# Shaping a nanobody against human TLR5

The starting design is a nanobody that rests all three CDR loops against a domain of human Toll-like receptor 5 (TLR5).

Target sequence: YKYDAYLCFSSKDFTWVQNALLKHLDTQYSDQNRFNLCFEERDFVPGENRIANIQDAIWNSRKIVCLVSRHFLRDGWCLEAFSYAQGRCLSDLNSALIMVVVGSLSQYQLMKHQSIRGFVQKQQYLRWPEDLQDVGWFLHKLSQQI

Starting nanobody: EVQLVESGGGLVQPGGSLRLSCAASGFTFSDYAMGWFRQAPGQEREFVALISWSGGSTDYSDSAKGRFTISRDNAKNTVYLQMNSLKPEDTGVYFCAAVEYILDSSGTYDYWGQGTQVTVSS

Co-folded model of the target and the binder:
Amino acid sequence: YKYDAYLCFSSKDFTWVQNALLKHLDTQYSDQNRFNLCFEERDFVPGENRIANIQDAIWNSRKIVCLVSRHFLRDGWCLEAFSYAQGRCLSDLNSALIMVVVGSLSQYQLMKHQSIRGFVQKQQYLRWPEDLQDVGWFLHKLSQQI
Amino acid sequence: EVQLVESGGGLVQPGGSLRLSCAASGFTFSDYAMGWFRQAPGQEREFVALISWSGGSTDYSDSAKGRFTISRDNAKNTVYLQMNSLKPEDTGVYFCAAVEYILDSSGTYDYWGQGTQVTVSS
Repeated sequence: YKYDAYLCFSSKDFTWVQNALLKHLDTQYSDQNRFNLCFEERDFVPGENRIANIQDAIWNSRKIVCLVSRHFLRDGWCLEAFSYAQGRCLSDLNSALIMVVVGSLSQYQLMKHQSIRGFVQKQQYLRWPEDLQDVGWFLHKLSQQI
Repeated sequence: EVQLVESGGGLVQPGGSLRLSCAASGFTFSDYAMGWFRQAPGQEREFVALISWSGGSTDYSDSAKGRFTISRDNAKNTVYLQMNSLKPEDTGVYFCAAVEYILDSSGTYDYWGQGTQVTVSS
């Protein structure tokens, strides 16, 4: 695989993703970091079809991390990427899709979205911690799943 | 349009108390963590307190711990800062801020208020 993980998130979340995840995980942000990550704002080919870029990122990455926020759920491209990544996971013995719920989203709110409903029903997701003291522990857990 | 409007600032003697309020509009308040920051003249804006969207988690600067209490009322779209045992060093403009996800105390905030002046002097 070209990448350890593709980070799928809404562009409205980019500043948060950069500060919370990329600075701590991505090798291009620091040589002390562990993973070669892919994300749209840096790694997508300008002028290429957006769906083609998403499909290439999913197939060229060992893991797919979907950062499910309210913005993610309102973005048709993010939901399509989730559904496409699930298709790849059905052909894989180990789940390649990691779902991370971000922000104040209840299980009821998550269950409204057909694309993610299977993961929500099985509680197959991580939740970004509300307490700042737990962020380091969360990043360690996420790193173990990647 | 998002608005954060601080109130409750004023002049108070050392050892006194003030309660700051911040009324929020233009966004879903219960989806946002809220923070208080302060700025003394000639100084950079510094973190004071943070409260999570549910109110279940709080954080304080070292200078605020034990004297200040952050709270919120999601039904009224309002965040509060109760300031007790005030010192001249607490003088400055106090700003309310909002962020949809909890970041560290130095993180980027989405929205800022105009500020309210707090002056602690004899």

Numbering runs sequentially along each chain, without an antibody scheme. In CDR1, D31 forms a salt bridge with target R70, while CDR2 gathers around the target's acidic E130 and D131. In CDR3, Y101 and L103 lie against target W16, and I102 reaches target L132. All structures here are modeled, so every effect on binding is a prediction rather than a measurement.

## The acidic loop and the W16 helix

The variant S54->R/L103->Y scores above the starting design and becomes the reference. In CDR2, R54 trades a hydrogen bond to target E130 for a salt bridge. In CDR3, Y103 keeps leucine's contacts with target W16 and A20, and also touches and hydrogen-bonds to N19. A ring with a polar tip plausibly suits this mixed surface, though either edit could be responsible.

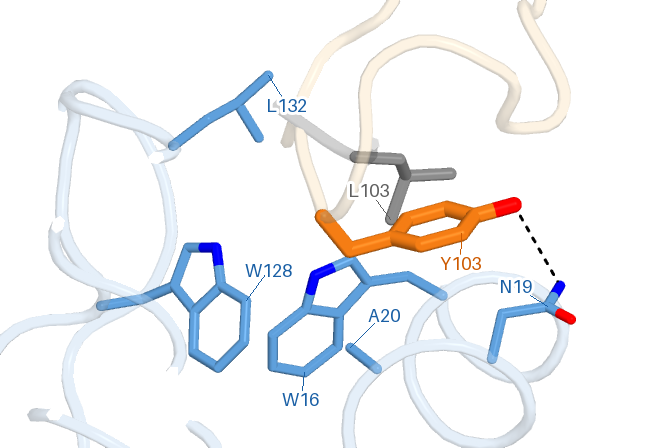
L103->Y, with the old side chain gray, the new one orange, and target W16, N19, A20, W128 and L132 blue. These views use one predicted model apiece and draw its polar contacts as dashes; the text goes by what most predictions agree on, which may be fewer bonds.

With R54->S/Y109->F, computed binding goes up, and both edits are carried forward. The restored serine gives up the salt bridge but hydrogen-bonds to target E130, including through backbone. A small polar residue may fit here better than arginine. Position 109 in CDR3 makes no lasting target contact in either form, although an indirect effect remains possible.

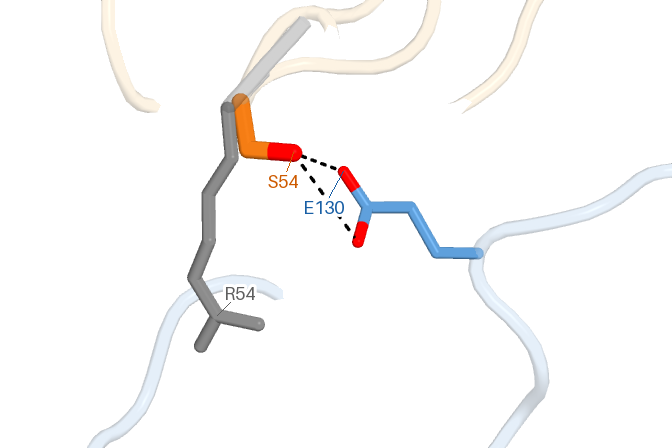
R54->S beside target E130.

S57->T/D59->Y/F109->Y scores level with the reference, which stays. In CDR2, T57 meets target D131 much as serine does. Where D59 only grazes the target, Y59 lies against L132 and hydrogen-bonds to its backbone and to D131. Binder position 109 remains out of contact. The added interactions bring no net predicted gain.

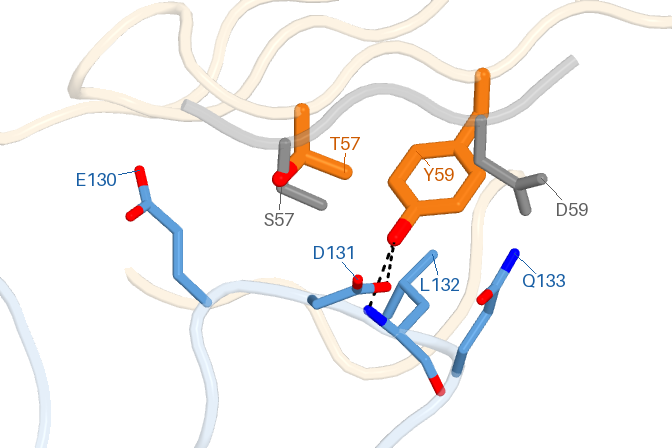
S57->T and D59->Y near target E130, D131, L132 and Q133.

S54->R/Y103->V is expected to be a weaker binder and is dropped. This time arginine leaves target E130 and only skims the region around S104. Valine still reaches target N19 and A20, but loses W16 and the hydrogen bond to N19, probably because it is too short. Both edits may contribute.

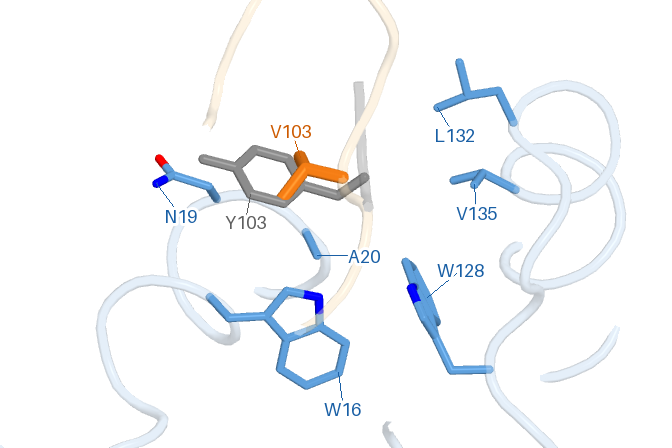
Y103->V among target W16, N19, A20, W128, L132 and V135.

Y103->W/S105->Y leaves computed binding about the same, and neither edit is kept. Tryptophan covers target W16, N19 and A20 without tyrosine's hydrogen bond. Further along CDR3, Y105 settles against target L132, which serine scarcely reaches. A loss and a gain may cancel, or both edits may be neutral.

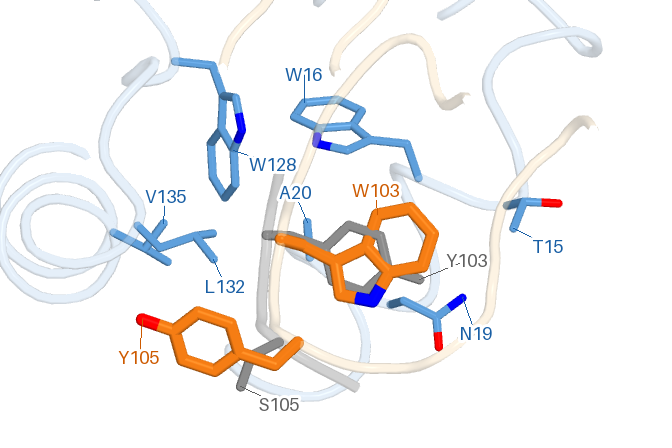
Y103->W and S105->Y with target residues including W16, N19, A20 and L132.

S57->R/F109->Y underperforms in silico and is set aside. Arginine replaces serine's simple contact with target D131 by a salt bridge and also leans on E130, while position 109 stays off the target. These contacts do not explain the decline. One possibility is that desolvating and immobilizing a long, charged side chain costs more than the pairing returns.

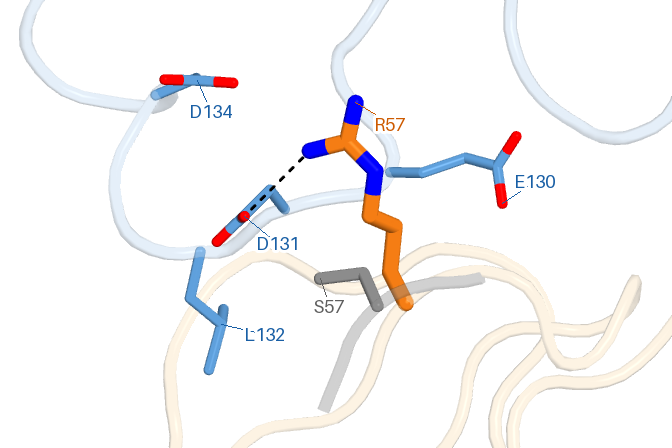
S57->R near target E130, D131, L132 and D134.

## Around target L132

S105->L/F109->Y scores slightly above the reference and replaces it. Leucine turns serine's marginal touch on target L132 into a nonpolar contact, a natural match between two aliphatic side chains. Position 109 returns to its original tyrosine, still without steady contact, so L105 is the likelier source of this small gain.

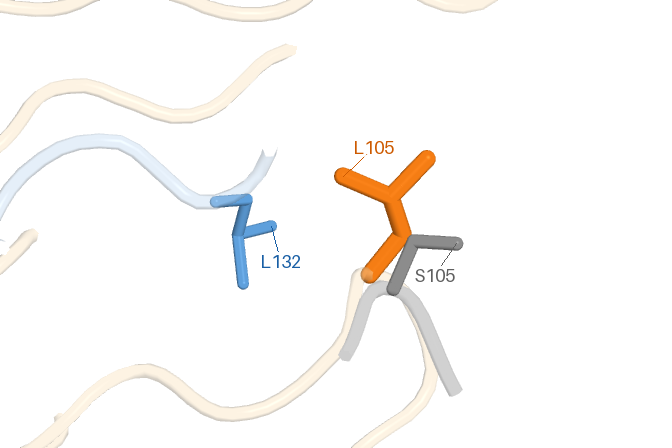
S105->L beside target L132.

With L105->S/G107->E, computed binding goes down slightly, so the reference holds. In CDR3, E107 forms a salt bridge with target K23, where glycine has no stable partner. However, S105 leaves target L132, binder Y103 loses target W16, and binder S54 loses its backbone hydrogen bond with E130. The new charge pair may come at the expense of the existing fit.

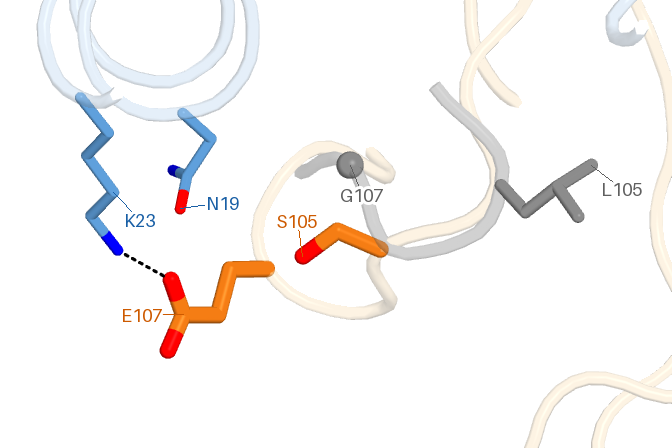
G107->E and L105->S near target N19 and K23, with the old binder laid onto the new pose.

D59->L/G107->Q outperforms the reference in silico, and both edits are kept. In the reference, binder D59 sits near the like-charged target D131. Leucine removes that pairing and touches L132 instead. Q107, like glycine, has no steady contact, while binder E100 gains contact with target H71. Position 59 offers the readier explanation, but this variant does not separate the edits.

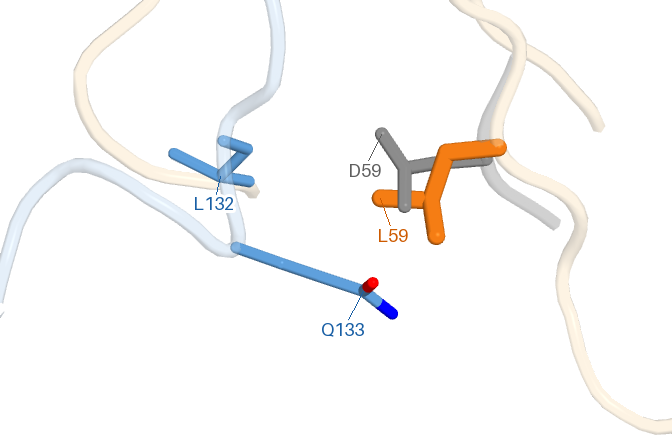
D59->L beside target L132 and Q133.

A33->Y/L59->D/T108->E scores about even with the reference and is not adopted. In CDR1, Y33 reaches target E130 and hydrogen-bonds to its backbone, contacts that alanine lacks. In CDR3, E108 loses threonine's faint touch on target T15. D59 gives up target L132 and again sits near D131. The even result cautions against treating L59 as essential.

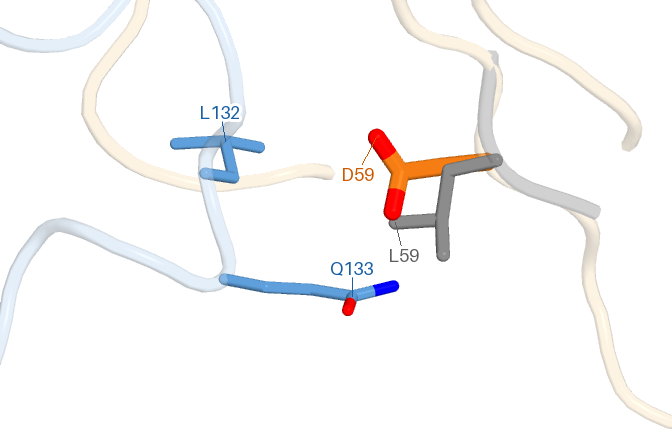
L59->D beside target L132 and Q133.

L105->I makes no appreciable difference to computed binding, and leucine stays. Both isomers rest on target L132, suggesting that this contact tolerates different branching. Binder Y103 regains a hydrogen bond to target N19 without evident benefit.

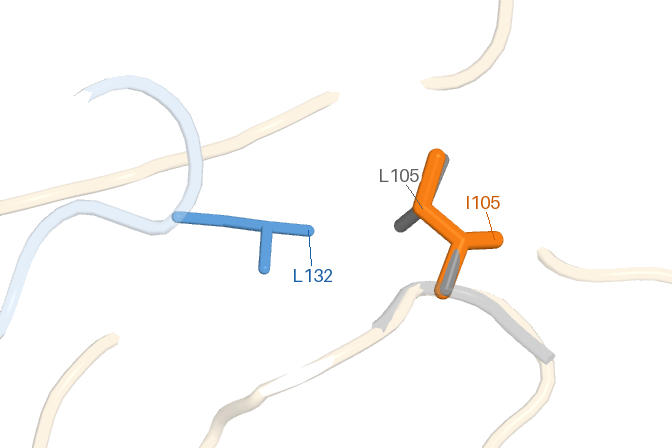
L105->I next to target L132.

## The target backbone from W128 to E130

I102->L is expected to bind about as well as the reference, which keeps isoleucine. Either CDR3 residue contacts target L132 and makes a backbone hydrogen bond with W128. Similar size and nonpolar character appear to preserve the arrangement.

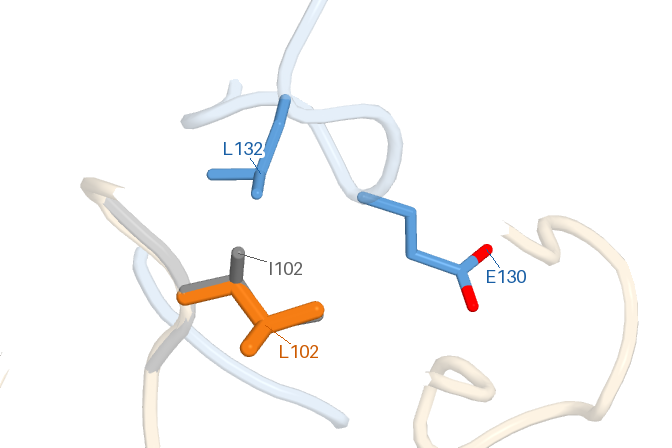
I102->L near target E130 and L132.

A33->Y/T108->E scores slightly below the reference and is discarded. Y33 again adds contact with target E130 and its backbone, while E108 has no steady partner. Elsewhere, binder E100 loses its salt bridge to target R70, which may outweigh its relief from the like charge of target D13.

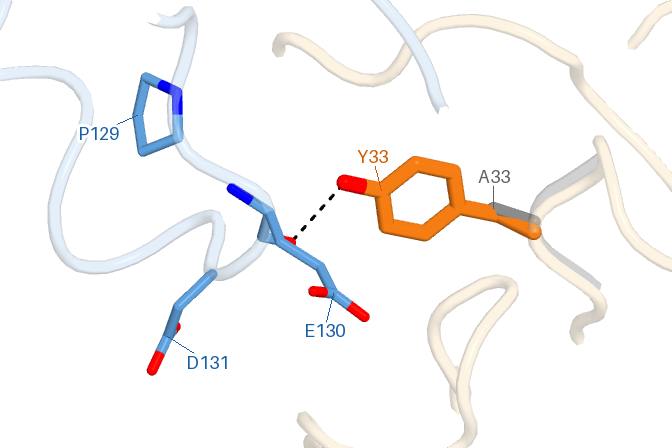
A33->Y beside target P129, E130 and D131.

A33->Y alone leaves computed binding essentially unchanged, so alanine stays. Tyrosine makes the same contacts with target E130, perhaps offset by binder E100 losing its hydrogen bond to target H71. Comparison with the previous variant suggests a small cost for T108->E in this setting.

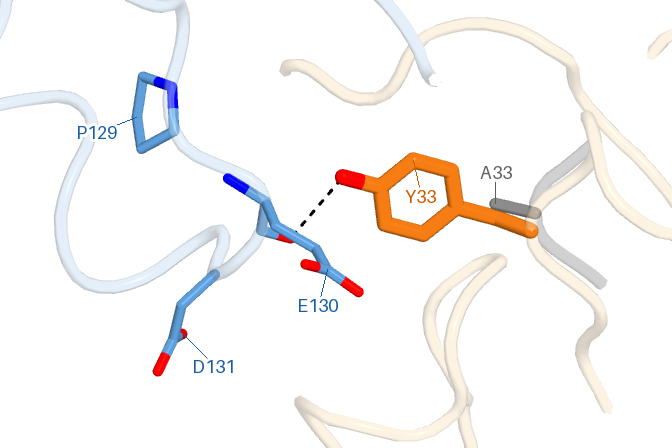
The single edit A33->Y with target P129, E130 and D131.

## The interface as a whole

The best design comes from the D59->L/G107->Q variant and differs from the start by D59->L/L103->Y/S105->L/G107->Q. It is expected to be a far stronger binder than the starting design, and its interface is modeled with confidence.

Final nanobody: EVQLVESGGGLVQPGGSLRLSCAASGFTFSDYAMGWFRQAPGQEREFVALISWSGGSTLYSDSAKGRFTISRDNAKNTVYLQMNSLKPEDTGVYFCAAVEYIYDLSQTYDYWGQGTQVTVSS

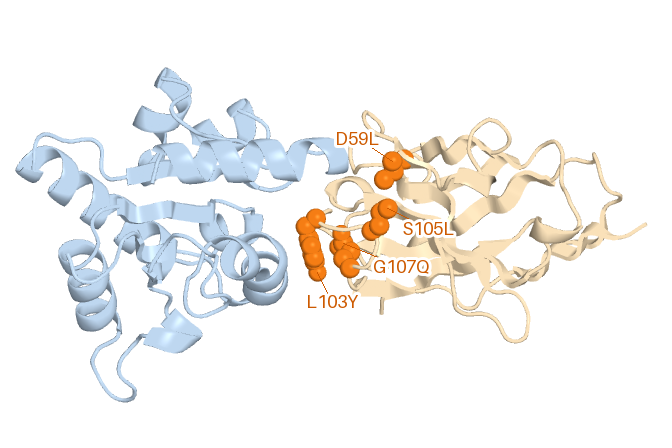
The final complex, with the target pale blue, the binder pale orange, and side chains that differ from the start as orange spheres.

The predictions favor an aromatic residue at binder position 103, against target W16, N19 and A20. They also favor aliphatic side chains around target L132, supplied by binder positions 59, 102 and 105. Leucine and isoleucine serve equally at 102 and 105, while the evidence for 59 is mixed. Facing target E130 and D131, small polar residues appear to suit binder positions 54 and 57. Binder D31, S52, W53, E100 and Y101 carry the rest of the modeled interface, though no variant tests them.

The predictions lean against arginine at binder positions 54 and 57, valine at 103, and glutamate at 107 or 108, although each appears only alongside other edits. On this surface, they favor keeping the nonpolar contacts and compact hydrogen bonds over adding salt bridges.